# Shaping a minibinder around a thermonuclease's tryptophan

A tryptophan, the largest side chain a protein can offer, sits on a strand of our target, a thermonuclease family protein from Alphaproteobacteria. Facing it is a helical minibinder of 93 residues. Every structure here is a prediction, and every verdict on binding is drawn from those structures rather than from measurement.

The target: MRAWALILLLAVAACSGMPRSLSWPVTGVVDGDTLRVRIDTLPGELADVSVRVRGIDTPERGQHANCARERRLAEDALRFTKGALERAKLVEFRNLGWDKYGGRVLADVLLDGRPLSDMLIAAGLARQYFGVGPKPNWCLPGRDEGRA

The starting binder: SEEELNKKVEKFIKEEAPEDLKEDLLKMLRKVVSLQKEKGKSFIEVAHELADKYFRKIQEAKERGEPPDPKVERAFKILSELAIIYIVLAAES

In silico complex, binder last:
Amino acid sequence: MRAWALILLLAVAACSGMPRSLSWPVTGVVDGDTLRVRIDTLPGELADVSVRVRGIDTPERGQHANCARERRLAEDALRFTKGALERAKLVEFRNLGWDKYGGRVLADVLLDGRPLSDMLIAAGLARQYFGVGPKPNWCLPGRDEGRA
Amino acid sequence: SEEELNKKVEKFIKEEAPEDLKEDLLKMLRKVVSLQKEKGKSFIEVAHELADKYFRKIQEAKERGEPPDPKVERAFKILSELAIIYIVLAAES
Repeated sequence: MRAWALILLLAVAACSGMPRSLSWPVTGVVDGDTLRVRIDTLPGELADVSVRVRGIDTPERGQHANCARERRLAEDALRFTKGALERAKLVEFRNLGWDKYGGRVLADVLLDGRPLSDMLIAAGLARQYFGVGPKPNWCLPGRDEGRA
Repeated sequence: SEEELNKKVEKFIKEEAPEDLKEDLLKMLRKVVSLQKEKGKSFIEVAHELADKYFRKIQEAKERGEPPDPKVERAFKILSELAIIYIVLAAES
């Protein structure tokens, strides 16, 4: 057992390149575009980190919502993201950034190779947003949503 | 190397950090790097020791029914942000 453990540690060290993507355990969902993860390489008091899904905006929950429609869509987005994460066998994080105003990691989040951002947009629960200009107005139908 | 990563982190803070965080981040980075050299420890090991120290002080004040020392709260916040920057930049290398 000790010899096997030493071989395992040496094999991991010898085979360790910088991974192209990271796989952190998801410990919670804050809202449709924000996850909690555990980054085990950080100290325990700092290891629980929020990850913001890059390139989208989802409706705001609770008192940050501007209307009842936004509040309802926010709960739908939360449930969608929770369900998608529960079904995923592999959750990966790529293209990391520092969200300096939120104390968060920005990342592309991949569920079994599919971007969570794309899944949320296809469900009508996120809109494309790269942090430039005003956020989408969730109290009005989007152009695509309003056509029906 | 970790020395190269520390230089990358310093450059990133100088170039990208908001003005209200920049000097405190640089100061914390210098403290961590100094302790790394003194103790022969990694960034993460030093960050762990500092985080434990700051967190314990914050908890002890709360247990006494007192507000935590604002300097300690600030230091813990700055260390947390520095750790995120470190992880982000380490993933790029």

That tryptophan is the target's W98. The binder surrounds it with F12, A17, P18, L21, L25, I84 and I85, and hydrogen-bonds to it through E81. Elsewhere, the binder's third and fourth helices meet the target's L42, P43, E45 and L46. Each mutant is built on the running best, initially this starting design, and compared with it.

## E16K and S80G

By the model's reckoning, the E16K and S80G mutant is a far weaker binder than the running best. Beforehand, E16 in the binder's first helix only grazes the target's K100, and S80 in the fourth helix only grazes its L46. Afterward, the model cannot place the binder reliably. A lysine might repel K100, and glycine might soften the helix, but either could be responsible. Both are dropped.

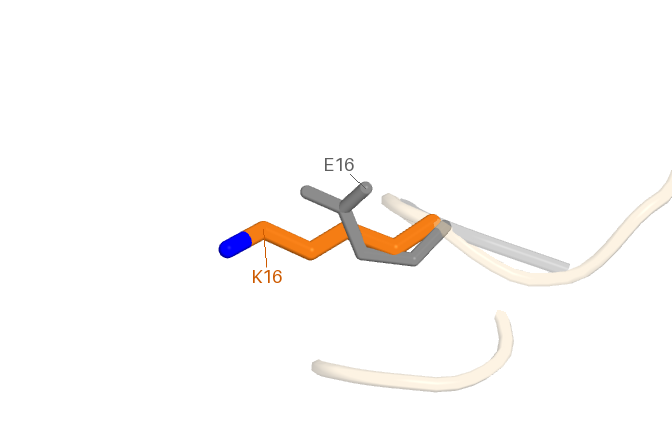
E16K laid onto the earlier pose, with the old side chain gray and the new one orange; target residues, blue in these close-ups, are too distant to appear here. Each close-up shows one of several predicted models, with close polar atoms joined by dashes; the description keeps to bonds found in a majority of the models.

## L21K

Predicted binding strength for the L21K mutant is higher than for the running best. The leucine, in a binder loop, rests against the target's W98, whereas the lysine hydrogen-bonds to the backbone of the target's K100. The binder's E16 also gains a salt bridge with K100, P18 reaches Y101 and E81 meets G103, though A51 loses touch with P43. A long, polar side chain seems to fasten this edge to the target's loop. L21K is carried forward.

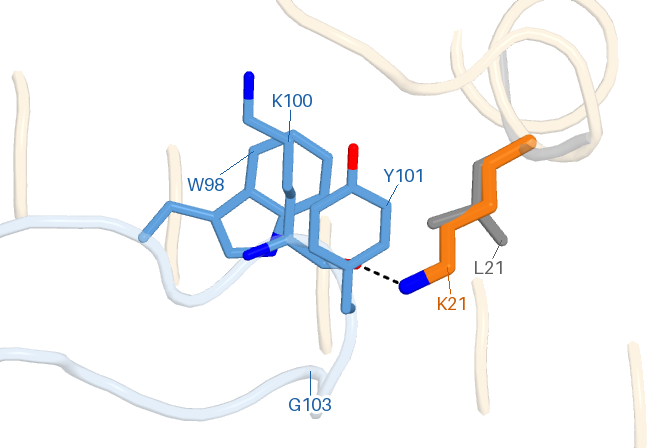
L21K, with the old binder laid onto the new pose, beside the target's W98, K100, Y101 and G103.

## F55H and I85Y

Provided F55H and I85Y are present, the binder's hold on the target is predicted to loosen greatly. F55 in the third helix lies against the target's E45, and I85 in the fourth against W98. The mutant has no dependable docking position. Tyrosine may be too bulky beside the tryptophan, though its effect cannot be separated from the histidine's. Neither change stays.

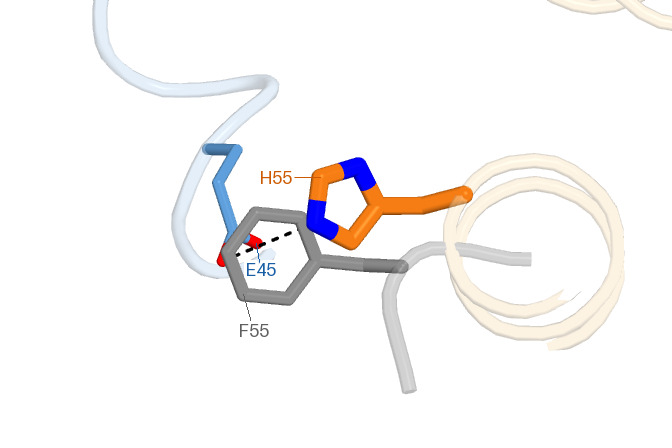
F55H beside the target's E45.

## E16K and I84L

The model reckons the E16K and I84L mutant a much weaker binder than the running best, and cannot settle on a pose for it. The binder's E16 now has both a salt bridge and a backbone hydrogen bond with the target's K100, so lysine turns an attraction into a likely repulsion. Leucine moves the branch point of I84, which fits against the target's V49, R104 and V105. Either could spoil the fit, and both are discarded.

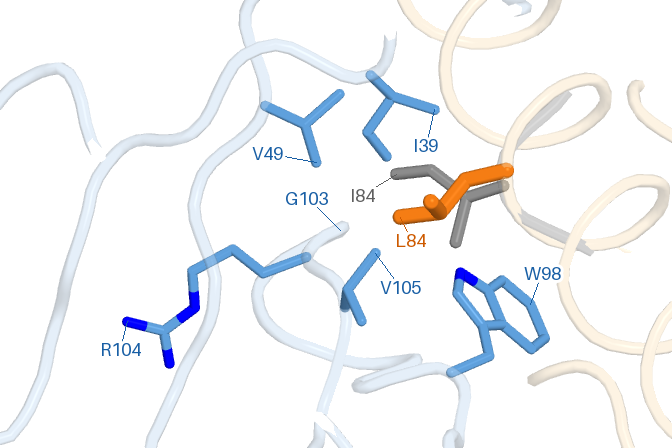
I84L laid onto the earlier pose, among the target's I39, V49, W98, G103, R104 and V105.

## A51K

Binding strength for the A51K mutant seems lower in the model than for the running best. The alanine, in the third helix, touches the target's L46. Lysine keeps that contact, reaches P43 and forms a salt bridge with E45, while the binder's A91 picks up the target's L96. However, the binder's F76 loses its contact with E45. The lysine may be crowding it out, although the contacts do not fully explain the decline. The running best stands.

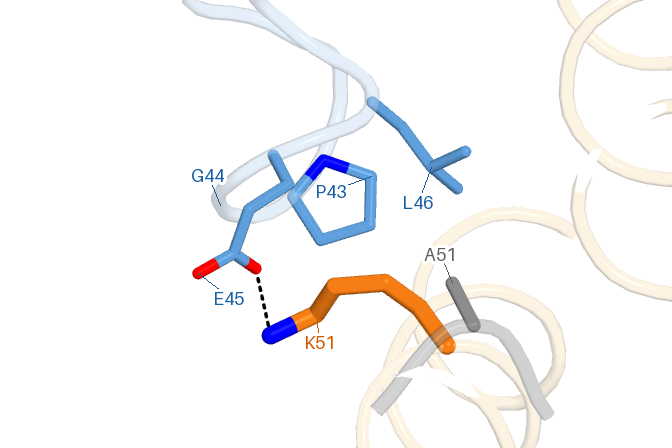
A51K beside the target's P43, G44, E45 and L46.

## A17H and E92Q

With A17H and E92Q present, the binder's hold is expected to slacken sharply. A17 sits in a binder loop against the target's W98, while E92, at the end of the fourth helix, has no consistent partner at this stage. The mutant's placement is uncertain. Histidine may not fit where a methyl group meets the tryptophan, but the glutamine cannot be cleared. Both are left behind.

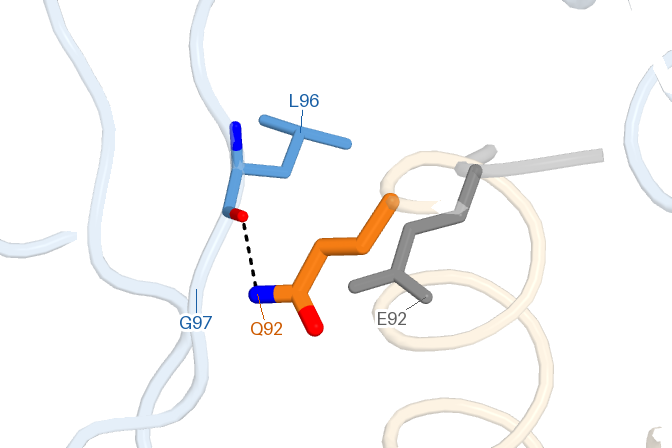
E92Q near the target's L96 and G97.

## H48D and F55V

By the model's reckoning, the H48D and F55V mutant binds more strongly than the running best. Both changes shrink side chains in the third helix, and both keep their partners: D48 touches the target's P43, and V55 its E45. Smaller residues might let the helix sit more comfortably, but the unchanged contacts neither explain the gain nor show which change supplies it. Both are carried forward.

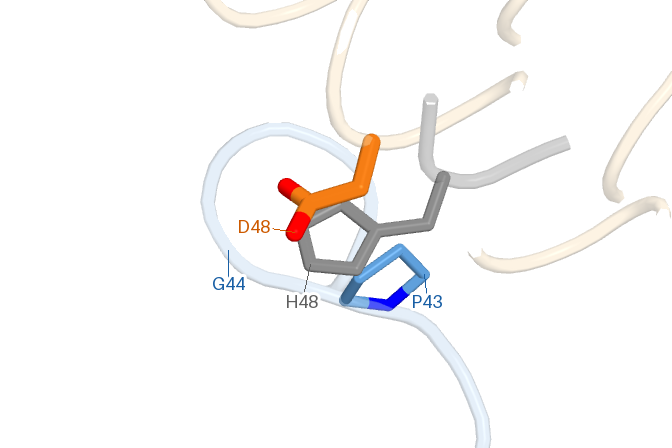
H48D beside the target's P43 and G44.

## E81K

Computed binding strength for the E81K mutant is far lower than for the running best. E81, in the fourth helix, hydrogen-bonds to the target's W98 and lies against G103. With lysine there, no convincing complex emerges. Glutamate can accept a hydrogen bond from the tryptophan's ring NH, while a charged lysine cannot, and it would also bring positive charge near the target's K100. That probably accounts for the loss, and E81 stays.

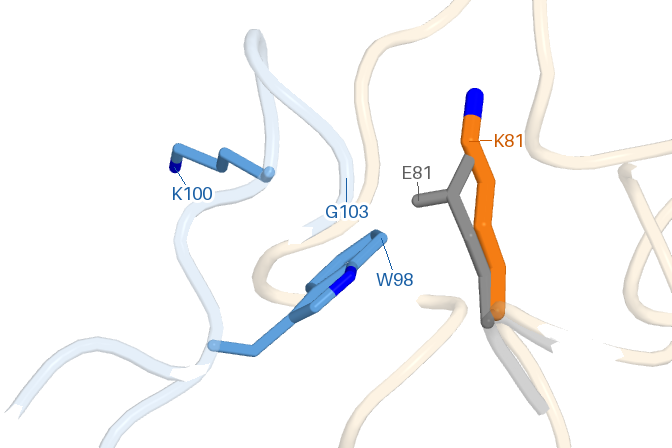
E81K laid onto the earlier pose, with the target's W98, K100 and G103.

## F76L

Provided F76L is present, the modelled hold on the target loosens dramatically. The phenylalanine, in the fourth helix, lies across the target's E45 and L46, while leucine makes no lasting contact with the target. Both are hydrophobic, so the ring's reach and broad face are probably what matter. The binder keeps F76.

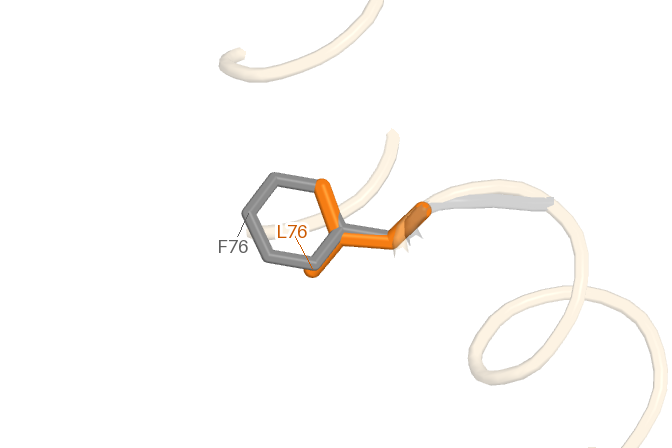
F76L, with the old binder laid onto the new pose and no target residue near enough to draw.

## E2F and A83G

The model makes the E2F and A83G mutant a far weaker binder than the running best, and its pose shifts. E2, in the first helix, has no regular target contact, and its replacement only brushes the target's L46. A83, in the fourth helix, touches the target's L42, but the glycine merely skims W98. The binder's A91 also loses a backbone hydrogen bond to the target's R20. A more flexible helix or a newly exposed ring could favor the shift. Neither change is kept.

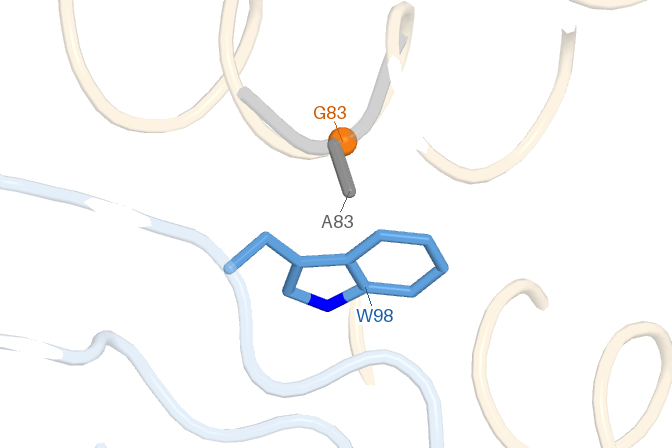
A83G, with the old binder laid onto the new pose, near the target's W98.

## V88N

Predicted binding for the V88N mutant falls far below that of the running best. V88, in the fourth helix, nestles against the target's L96 and G97, and the asparagine version cannot be docked with any certainty. Asparagine is similar in size but polar, and covering its amide without a hydrogen-bond partner is likely to be costly. V88 remains.

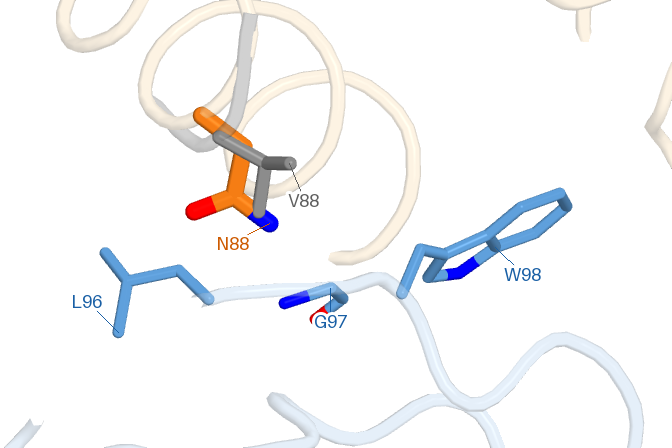
V88N laid onto the earlier pose, with the target's L96, G97 and W98.

## I44V and A51K

With I44V and A51K present, the binder's hold is predicted to tighten. V44, in the third helix, keeps the isoleucine's contact with the target's P43. K51 keeps the alanine's contact with L46 and adds a salt bridge to E45, and this time the binder's F76 stays against E45 too.

A51K alone lowered predicted binding earlier, before H48D and F55V were in place. The smaller residues at 44, 48 and 55 may leave room for the lysine, or I44V may help by itself. Both changes are carried forward.

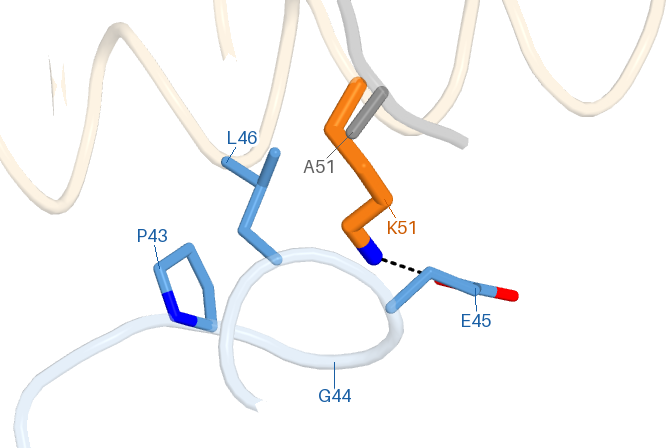
A51K beside the target's P43, G44, E45 and L46.

## F76S and A91Y

By the model's reckoning, the F76S and A91Y mutant is much weaker than the running best, with no trustworthy pose. Serine removes the ring that covers the target's E45 and L46, a loss already costly with leucine. Tyrosine adds bulk where the binder's A91 touches the target's L96 and makes a backbone hydrogen bond to R20. Losing the ring could suffice, so tyrosine's share is unknown. Both are dropped.

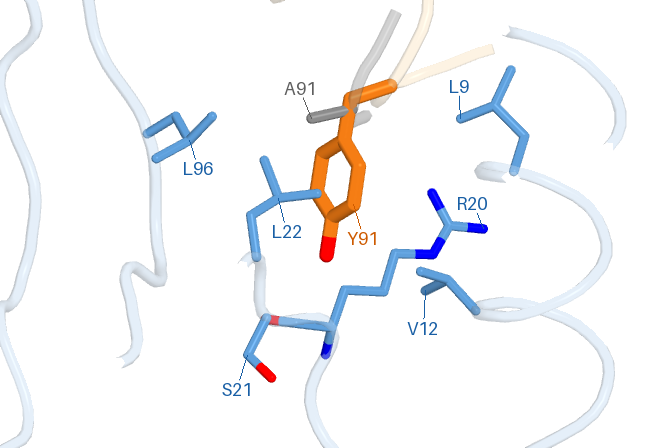
A91Y laid onto the earlier pose, among the target's L9, V12, R20, S21, L22 and L96.

## E16Q and K21R

Binding strength for the E16Q and K21R mutant looks far lower in the prediction than for the running best. The binder's R21 preserves the lysine's hydrogen bond to the backbone of the target's K100. Q16, however, gives up both of the glutamate's links to K100 and only grazes W98. The hydrogen bonds from the binder's E81 to W98 and A91 to R20 also vanish. Losing the negative charge is a plausible cause, though arginine's bulk could contribute. Neither change stays.

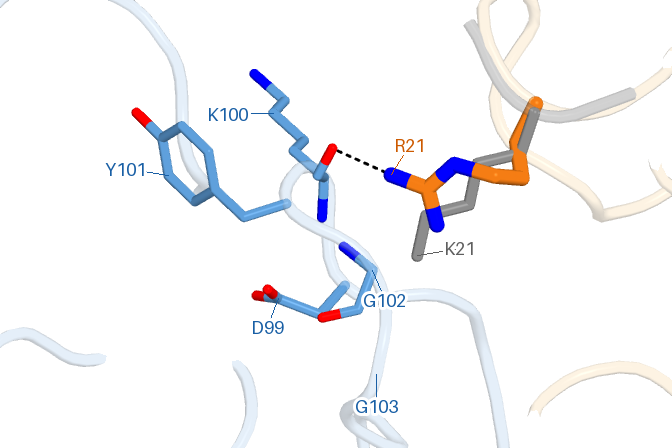
K21R, with the old binder laid onto the new pose, beside the target's D99, K100, Y101, G102 and G103.

## E92L

Provided E92L is present, the binder's hold is expected to loosen severely. By now the binder's E92 makes a backbone hydrogen bond to the target's R20, and with leucine the pose becomes unreliable. Leucine could make the same backbone bond, so that contact alone does not explain the result. A negative charge near the arginine may be helpful. E92 is retained.

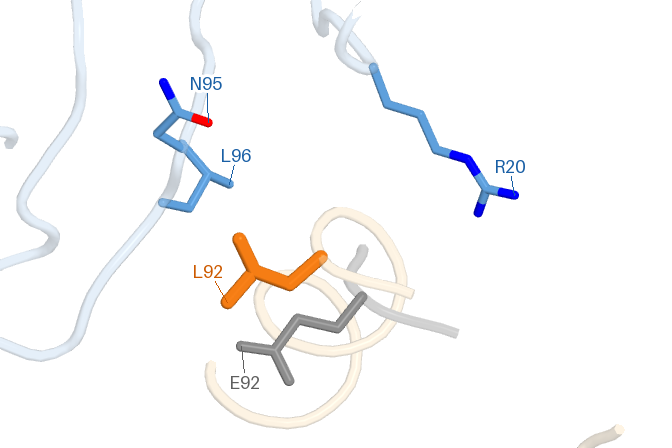
E92L beside the target's R20, N95 and L96.

## What this target wants

The overall best design carries L21K, I44V, H48D, A51K and F55V. Its interface is confidently modelled, and its predicted binding is far better than the starting design's.

The final binder: SEEELNKKVEKFIKEEAPEDKKEDLLKMLRKVVSLQKEKGKSFVEVADELKDKYVRKIQEAKERGEPPDPKVERAFKILSELAIIYIVLAAES

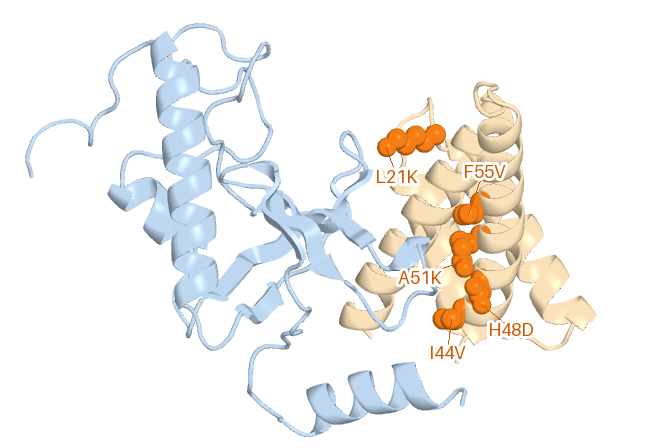
The final complex, with the target pale blue, the binder pale orange and the side chains that differ from the start as orange spheres.

The predictions favor a hydrophobic cradle for the target's W98, formed here by the binder's F12, A17, P18, L25 and I85, with a glutamate at 81 to accept a hydrogen bond. At the target's K100, they favor a binder lysine at 21 to reach the backbone and, less certainly, a glutamate at 16 to pair with the charge.

The binder's fourth helix carries much of the rest. The model prefers an aromatic ring at 76 over the target's E45 and L46, a compact nonpolar residue at 88 against L96 and G97, and glutamate at 92 near R20. A83, I84, I87 and A91 complete that face, though none was changed alone. In the third helix, K51 pairs with the target's E45, but is favored only in company with the smaller V44, D48 and V55.

The clearest things to avoid, by these predictions, are a positive charge at binder position 81, a smaller side chain at 76, a polar one at 88 and a greasy one at 92. Paired changes also caution against glycine in the fourth helix, extra bulk beside the target's W98 and removing the negative charge at binder position 16.